Editing an antibody against a helix-turn-helix regulator

The target was a helix-turn-helix transcriptional regulator from Enterobacterales, possibly a single domain of it. Its site combined a polar, partly charged stretch of helix and loop with a neighboring hydrophobic patch. The binder was an antibody Fv.

Target sequence: MNTTFPLNDDFKPIPINGYLSKNDLCNFFRISRSTLNRWIRNGDIPGPEFIGRIEVGWKPEFLKVSRT

Starting design: VH: EVKLLESGPGLVAPSESLSITCTISGFPFKDLAVSWIRQPPGKGLEWLGVISKEGETDFNSLFKSRLSITRDNSKSQVFLEMDSLQTDDTAMYYCAKLGILPNKDYWGQGTSVTVSS VL: EIVMTQSPKFMSTSIGDRVNITCKATQNVGIILTWYQQKPGQSPQALIFLASNRYTGVPARFTGSGSGTDFTLTINNVKSEDLADYFCLQMLFSDKTFGSGTKLEIK

Here is the predicted structure of the unmutated complex.
Amino acid sequence: MNTTFPLNDDFKPIPINGYLSKNDLCNFFRISRSTLNRWIRNGDIPGPEFIGRIEVGWKPEFLKVSRT
Amino acid sequence: EVKLLESGPGLVAPSESLSITCTISGFPFKDLAVSWIRQPPGKGLEWLGVISKEGETDFNSLFKSRLSITRDNSKSQVFLEMDSLQTDDTAMYYCAKLGILPNKDYWGQGTSVTVSS
Amino acid sequence: EIVMTQSPKFMSTSIGDRVNITCKATQNVGIILTWYQQKPGQSPQALIFLASNRYTGVPARFTGSGSGTDFTLTINNVKSEDLADYFCLQMLFSDKTFGSGTKLEIK
């Protein structure tokens, strides 16, 4: 059976301090920013991490997805 | 550890309204977005809607006209109201926190609602 | 509106068998698909997220595959504790939709 909607295998995020941004997640899942914000609002995914007041985003290992 | 517990009326007459309370306990309870899901006897699950920690709601478009979801964070409670019940609204009703990524799902044990004369 | 149709609705199997349960979506849901197990008298528990990834503690005999509109949950080496209803869930769209469900019985 062919899989026809894979994750964006060519996407290679450049994380800041080891964190993924909202744009990185949108590209990874191929979703809109509004969909991502809805997911965060509704608890479907965890919100981004912060260091103090600075939003740093998501750690890559949080996305436990088979890509190889 | 988060725990959710539903409390409802059990039996409701047709055309009446349903009110169910979800009580949330454990840590961290105050930041939980809560979904409502129902399961008719011997059938599948139906997602009804969700309320964010800030009180913003999204409803299943099929049920939107009959539903209200509200919350009282001081009591750690979320409320489901459904109007104009009919016999096909008989189901087990759950409150839950759902997840897409490897953040945990939490489900209540459910409360049974029967709509009958 | 999106419909998630599971097949079969009912399956009777023997311990040690391999079982395939399918979930078909009327629209492309990417990989935003979760598989749930619901044992008798219990609330659902998540098994598989993002179509193919096991939650921590889920036995390796449970595998998920597929993307887009066609998804499969495979149970290898079925055990007696696998007696349950199984549901898929899509969460891509704002209307979250469960699959029609599959009841697995053990002979």

All structures and binding effects here were predicted by computation, and none was measured. Numbering runs sequentially along each chain. Antibody residues always carry the label heavy or light, and unlabelled residues belong to the target.

At the start, heavy CDR-H2 faced Arg41 and Asn42, while light CDR-L3 met Arg38, Trp39 and Asp44. Heavy CDR-H3 reached from Trp39 and Asp44 to the hydrophobic Phe29, Ile45 and Phe62. Each mutant was built on the best design so far, called the working design, and compared with it.

With light F93D, in CDR-L3, predicted binding was essentially unaffected. Light Phe93 only grazed Arg38, and the aspartate did the same, forming no salt bridge despite its complementary charge. Light Ile31 picked up a contact with Phe5, but the starting design stayed in place.

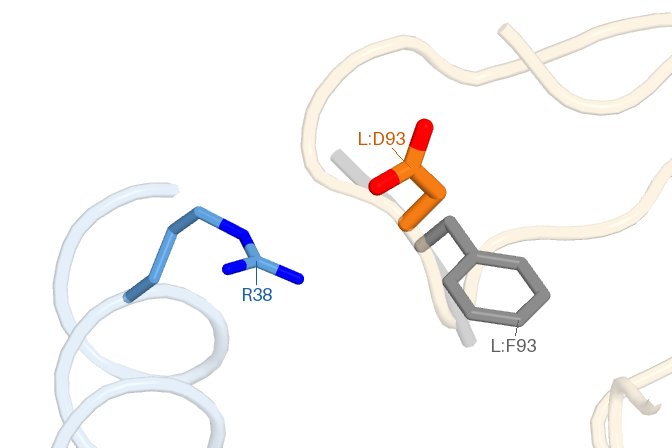
Light F93D beside Arg38, with the old side chain in gray, the new one in orange and target residues in blue. The close-ups each come from a single predicted structure, whose polar contacts are dashed; some don't hold up in repeat predictions, and the text doesn't count them.

Heavy I100M + light G30P gave a modelled interface likely equal to that of the working design. In CDR-H3, methionine kept the isoleucine's contacts with Trp39 and Asp44, including a backbone hydrogen bond to Asp44, and also reached Ile45. In CDR-L1, proline lost the glycine's faint touch on Phe5, while light Ser67 met Pro6. Neither edit was kept.

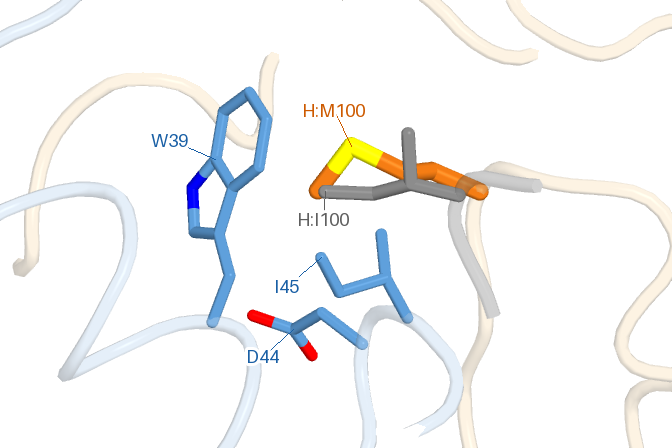
Heavy I100M with Trp39, Asp44 and Ile45.

The mutant light G30K + L92S was classed by the prediction as affinity-reducing. The lysine brushed Phe5, Phe29, Arg30 and Ile31 without settling, and its positive charge may have been unwelcome near Arg30. In CDR-L3, serine preserved the leucine's backbone hydrogen bond to Arg38, but neighboring light Met91 lost its bond to Trp39. Either edit could have been responsible, and both were dropped.

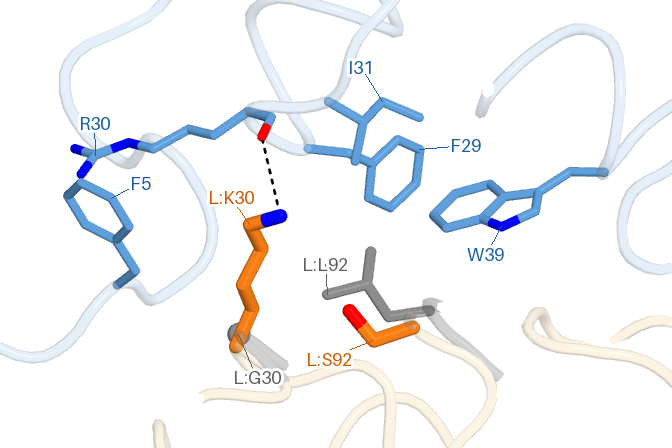
Light G30K + L92S with Phe5, Phe29, Arg30, Ile31 and Trp39.

According to the prediction, the heavy L101E mutant bound worse than the working design. This CDR-H3 leucine had rested against Phe29, Ile45 and Phe62, whereas glutamate retained only Phe62. Heavy Asn103 also left Pro46, and light Leu50 left Val65. A carboxylate is costly to strip of water, and this hydrophobic patch probably offered nothing in return.

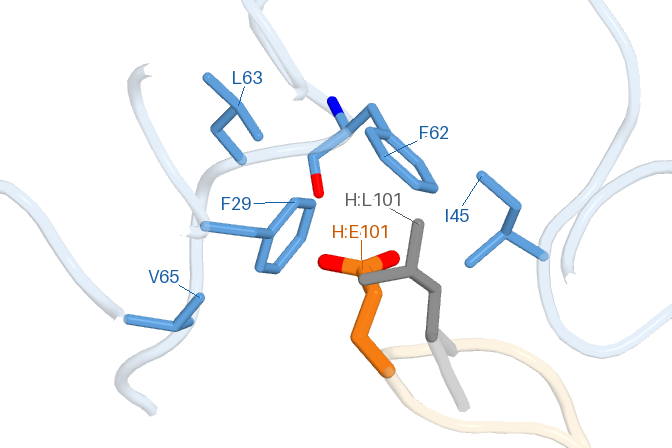
Heavy L101E with Phe29, Ile45, Phe62, Leu63 and Val65.

The calculations indicated that heavy L101I favored complex formation. Isoleucine kept Phe29 and Phe62 but gave up Ile45, and light Leu50 lost its contacts with Phe29 and Val65. The contacts therefore did not explain the gain, although a side chain that stayed hydrophobic while branching closer to the backbone may have fitted the patch better. This mutant became the working design.

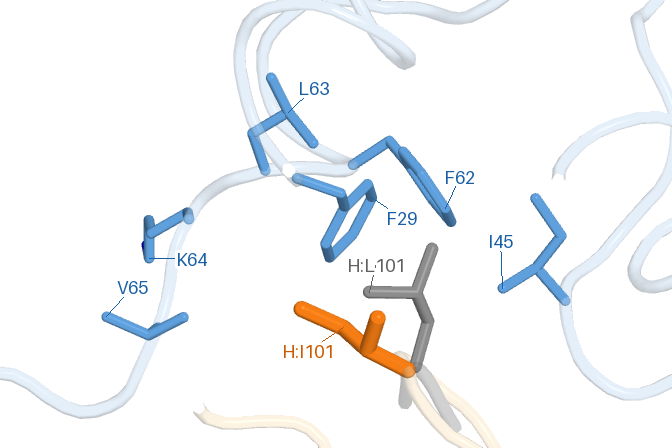
Heavy L101I with Phe29, Ile45, Phe62, Leu63, Lys64 and Val65.

With light G30N + I31N, predicted binding improved. Neither CDR-L1 position had a steady target contact in the working design. Light Asn30 now hydrogen-bonded to the backbone of Phe29 and Arg30 and lay against Arg30, which light Asn31 only skimmed. Light Leu50 also regained Phe29. A small amide suits exposed backbone, so light Asn30 was the likelier contributor, though the edits were never separated. Both were carried forward.

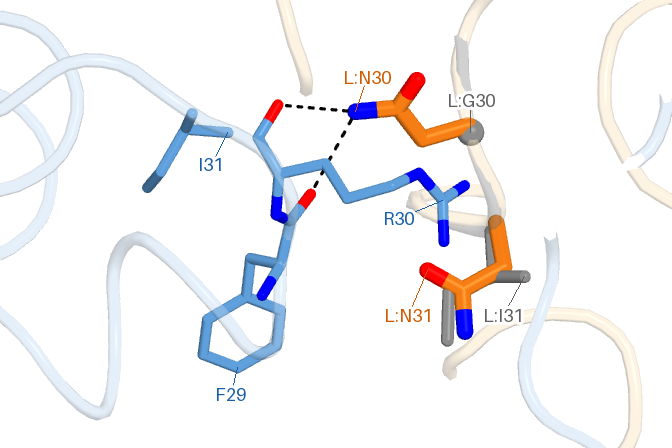
Light G30N + I31N with Phe29, Arg30 and Ile31, the old binder overlaid on the new pose.

Light F93D, tried on this updated working design, gave a predicted interface about equal to it. Once again both the ring and the carboxylate made only marginal contact with Arg38. Being near an opposite charge was apparently not enough, and the phenylalanine stayed.

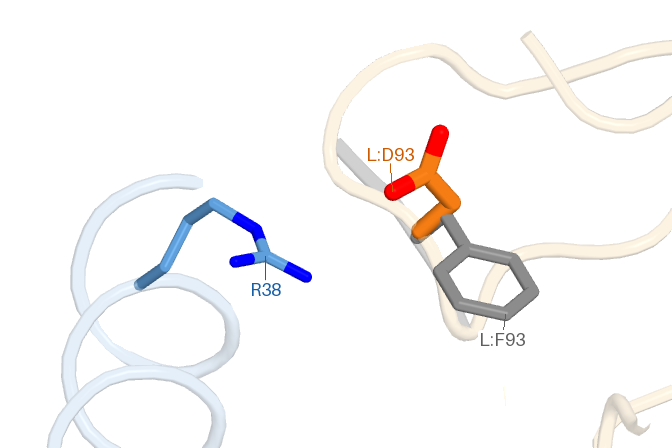
Light F93D beside Arg38.

The mutant heavy N103F + light L92S was predicted to be strongly affinity-reducing. In the working design, heavy Asn103 of CDR-H3 hydrogen-bonded to the backbone of Gly43 and Asp44 and touched Pro46, and phenylalanine kept only Pro46. The serine still bonded to Arg38 through its backbone. The pose shifted, bringing heavy Pro102 to Val65 and light Asn53 to Ser66, but breaking the bond from light Asn30 to Phe29. The bulky ring, the shortened leucine or both may have unsettled the fit.

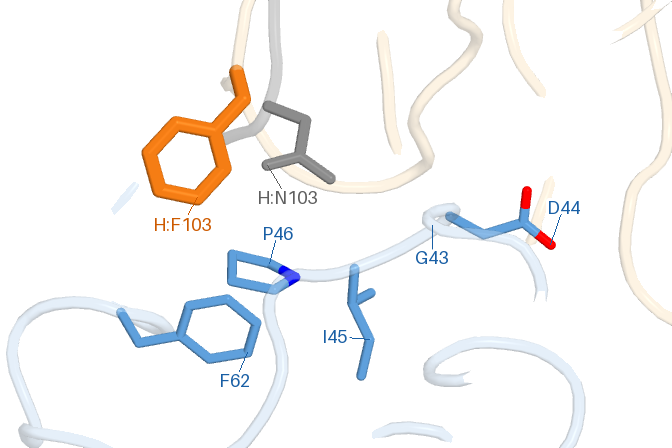
Heavy N103F with Gly43, Asp44, Ile45, Pro46 and Phe62.

The heavy D105P + light F93D mutant was expected to bind no differently from the working design. Heavy position 105, at the end of CDR-H3, had no steady target contact as aspartate or proline, and light position 93 remained at the fringe of Arg38. Neither edit was retained.

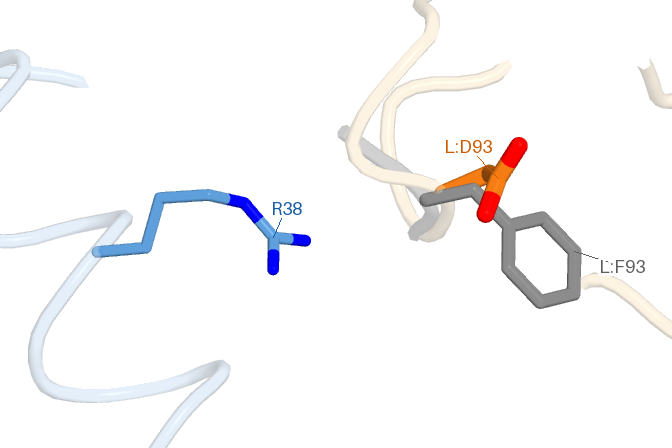
Light F93D next to Arg38.

The calculations indicated that heavy D31E was neutral toward complex formation. This CDR-H1 edit lengthened an acidic side chain that engaged the target in neither form. Light Asn53 gained a contact with Ser66, without evident benefit, and the working design stood.

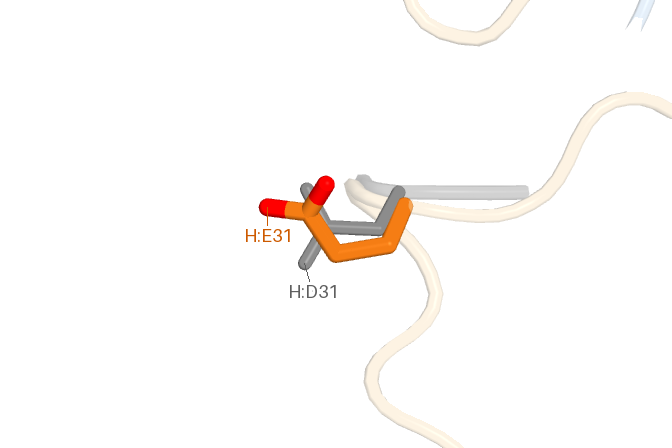
Heavy D31E, with no target residue close enough to be drawn.

With heavy N103E + D105P, predicted binding was about unchanged. Glutamate gave up the asparagine's hydrogen bonds to Gly43 and Asp44 and its contact with Pro46, while the proline stayed clear of the target. Those bonds seemed to be worth less than their appearance suggested. The edits were not adopted.

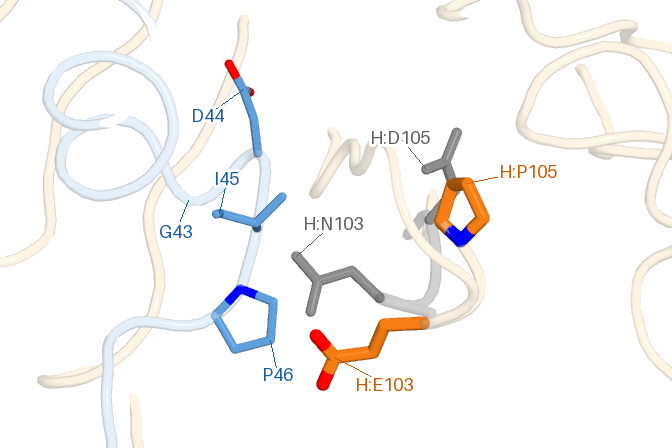
Heavy N103E + D105P with Gly43, Asp44, Ile45 and Pro46.

For heavy P102V + N103R, the computed interface was likely on a par with the working design. The proline had leaned on Phe62, whereas valine merely grazed Asp44. Arginine lost the asparagine's contacts and formed no lasting replacement. This part of CDR-H3 appeared tolerant, but there was no gain to keep.

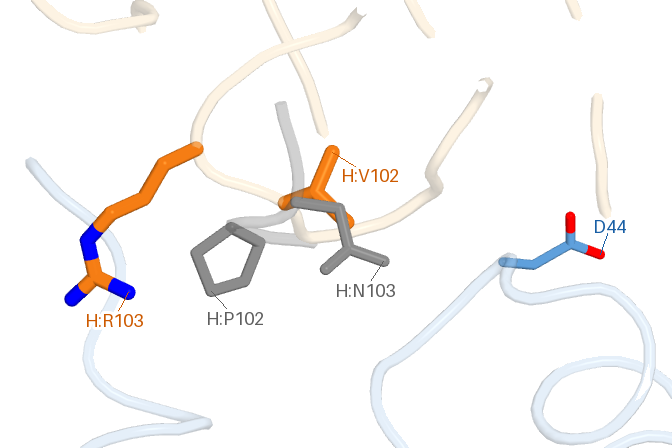
Heavy P102V + N103R near Asp44, the old binder overlaid on the new pose.

The mutant heavy I100V + light L92S was classed by the prediction as sharply affinity-reducing. Valine, one carbon shorter than isoleucine, kept the contacts with Trp39 and Asp44, including the backbone bond. The serine lost the hydrogen bond to Arg38 and only brushed that residue and Thr35. Light Asn30 also lost its bond to Phe29, and light Asn53 left Val65. Light L92S had now appeared in three mutants with weaker predicted binding, suggesting that the leucine supported CDR-L3, although the edit was never tested alone.

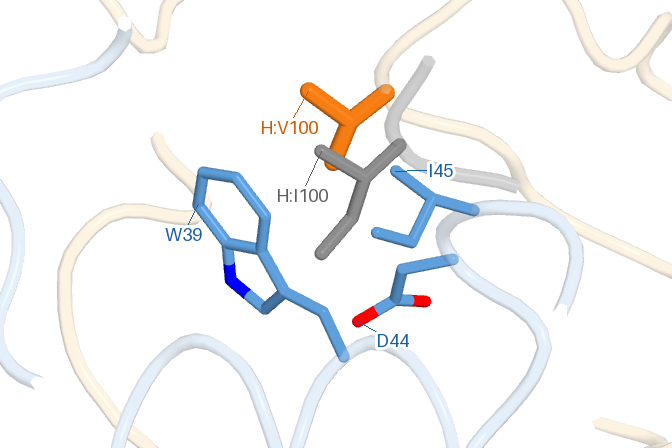
Heavy I100V with Trp39, Asp44 and Ile45.

According to the prediction, heavy N103E on its own bound much like the working design. The contacts with Gly43, Asp44 and Pro46 vanished again, so the single edit showed them to be dispensable in the model. Their loss alone was thus an unlikely explanation for the earlier drop with heavy N103F + light L92S. The asparagine was left in place.

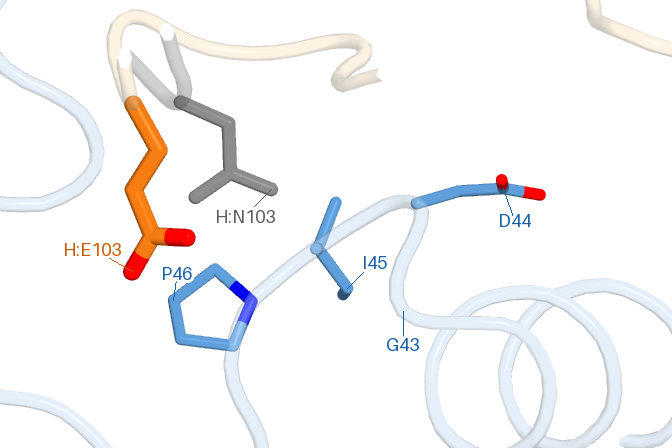
Heavy N103E with Gly43, Asp44, Ile45 and Pro46.

The calculations indicated that light N30Y + F93W disfavored complex formation. Tyrosine still lay against Arg30 but lacked the asparagine's hydrogen bonds to the backbone of Phe29 and Arg30. Tryptophan, like phenylalanine, scarcely reached Arg38. The missing bonds were the more plausible cause, though the larger ring in CDR-L3 could not be excluded. Both edits were discarded.

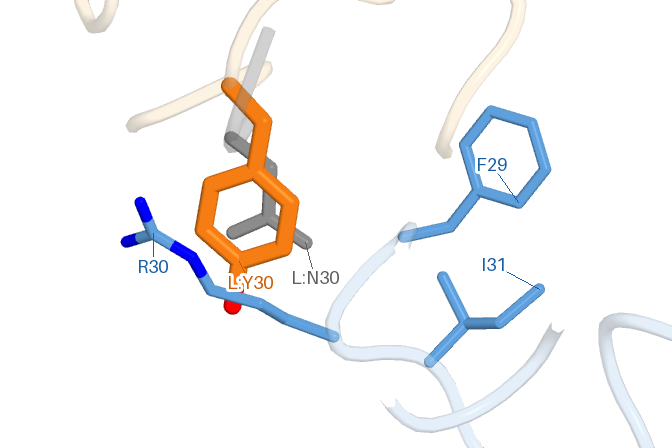
Light N30Y with Phe29, Arg30 and Ile31.

With heavy E56D + light L50I, predicted binding was largely unaffected. In CDR-H2, the shorter aspartate still touched Arg41 but lost the salt bridge. In CDR-L2, isoleucine made only slight contact with Phe29, where leucine had rested firmly. Light Asn53 gained a hydrogen bond to Ser66, which may have offset these losses. The working design was retained.

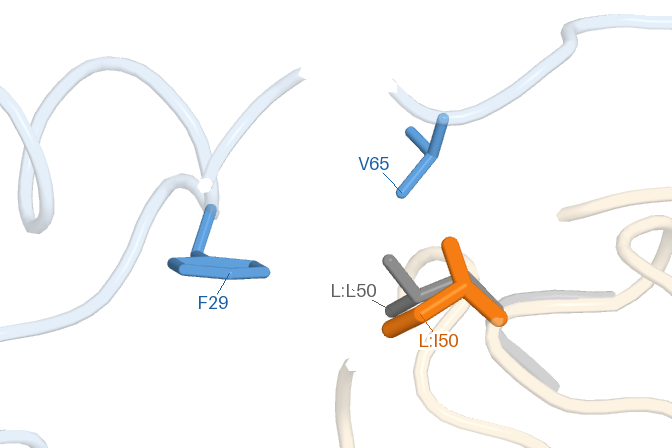
Light L50I with Phe29 and Val65.

Heavy S52W + light F49D gave a modelled interface far worse than that of the working design. In CDR-H2, tryptophan kept the serine's contact with Arg41 and added contact and a hydrogen bond with Asn42, but heavy Val50 no longer nestled against Asn42, nor heavy Glu56 against Arg41. In the framework, aspartate abandoned the phenylalanine's hold on Val65, while elsewhere heavy Pro102 reached Pro46. Crowding in CDR-H2 and a charge beside the hydrophobic patch were both plausible causes.

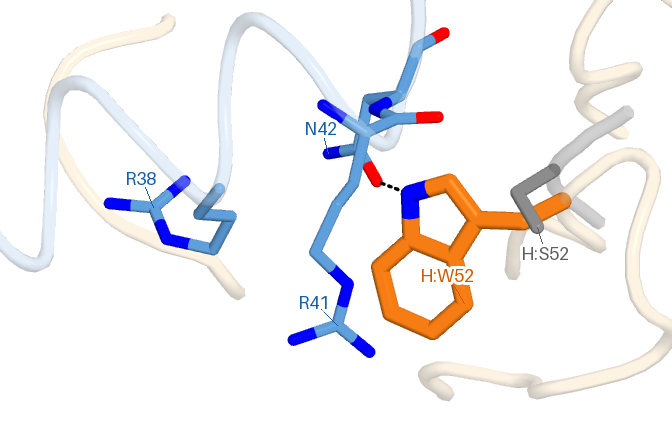
Heavy S52W with Arg38, Arg41 and Asn42.

The mutant heavy P102G was predicted to be affinity-neutral. Glycine lost the proline's contact with Phe62, while heavy Ile101 gained one with Pro46. As with valine earlier, removing the proline ring appeared to cost little, and the edit was not kept.

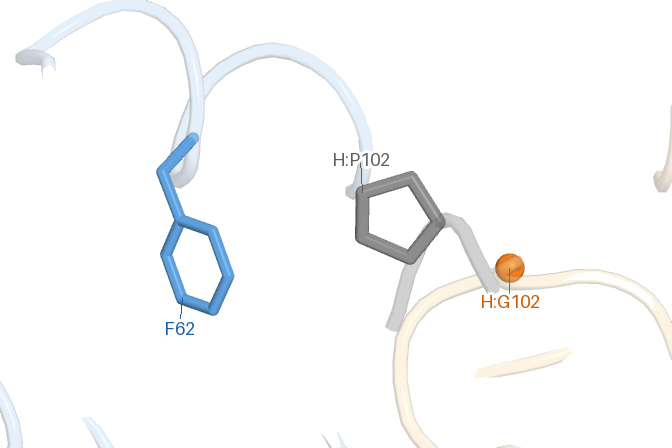
Heavy P102G near Phe62.

The best design overall carried heavy L101I and light G30N + I31N. It was predicted to bind better than the starting design, with moderate confidence in the modelled interface.

Final design: VH: EVKLLESGPGLVAPSESLSITCTISGFPFKDLAVSWIRQPPGKGLEWLGVISKEGETDFNSLFKSRLSITRDNSKSQVFLEMDSLQTDDTAMYYCAKLGIIPNKDYWGQGTSVTVSS VL: EIVMTQSPKFMSTSIGDRVNITCKATQNVNNILTWYQQKPGQSPQALIFLASNRYTGVPARFTGSGSGTDFTLTINNVKSEDLADYFCLQMLFSDKTFGSGTKLEIK

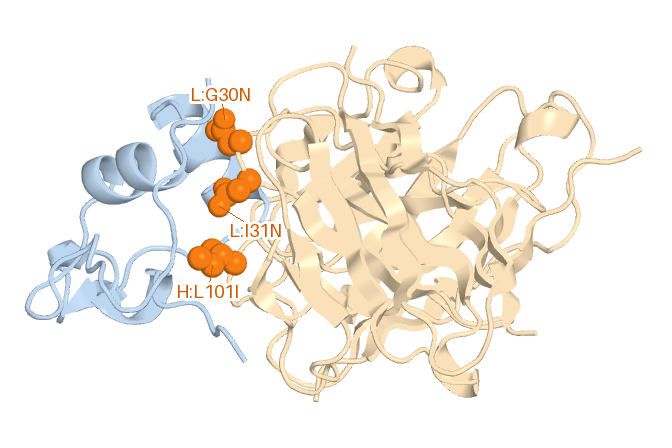
The whole final complex, with the target in pale blue, the binder in pale orange and side chains that differ from the start as orange spheres.

For this target, the predictions favored a hydrophobic side chain at heavy position 101, with isoleucine the best of those tried, meeting Phe29, Phe62 and Val65 alongside light Phe49 and Leu50. They also favored asparagines at light positions 30 and 31, the first bonding to the backbone of Phe29 and Arg30. Heavy Ile100 covered Trp39 and Asp44, where methionine also seemed acceptable. Heavy Asp58 and Glu56 paired with Arg41 and light Lys96 with Asp44, although these salt bridges were never tested singly.

The predictions argued against an acid at heavy position 101. Less certainly, because the edits came in pairs, they favored keeping heavy Ser52 small, heavy Ile100 and light Leu92 at full size, and light Phe49 hydrophobic, while avoiding lysine or tyrosine at light position 30 and phenylalanine at heavy position 103. Otherwise, the edits tried at heavy positions 31, 102, 103 and 105, and aspartate at light position 93, made little predicted difference.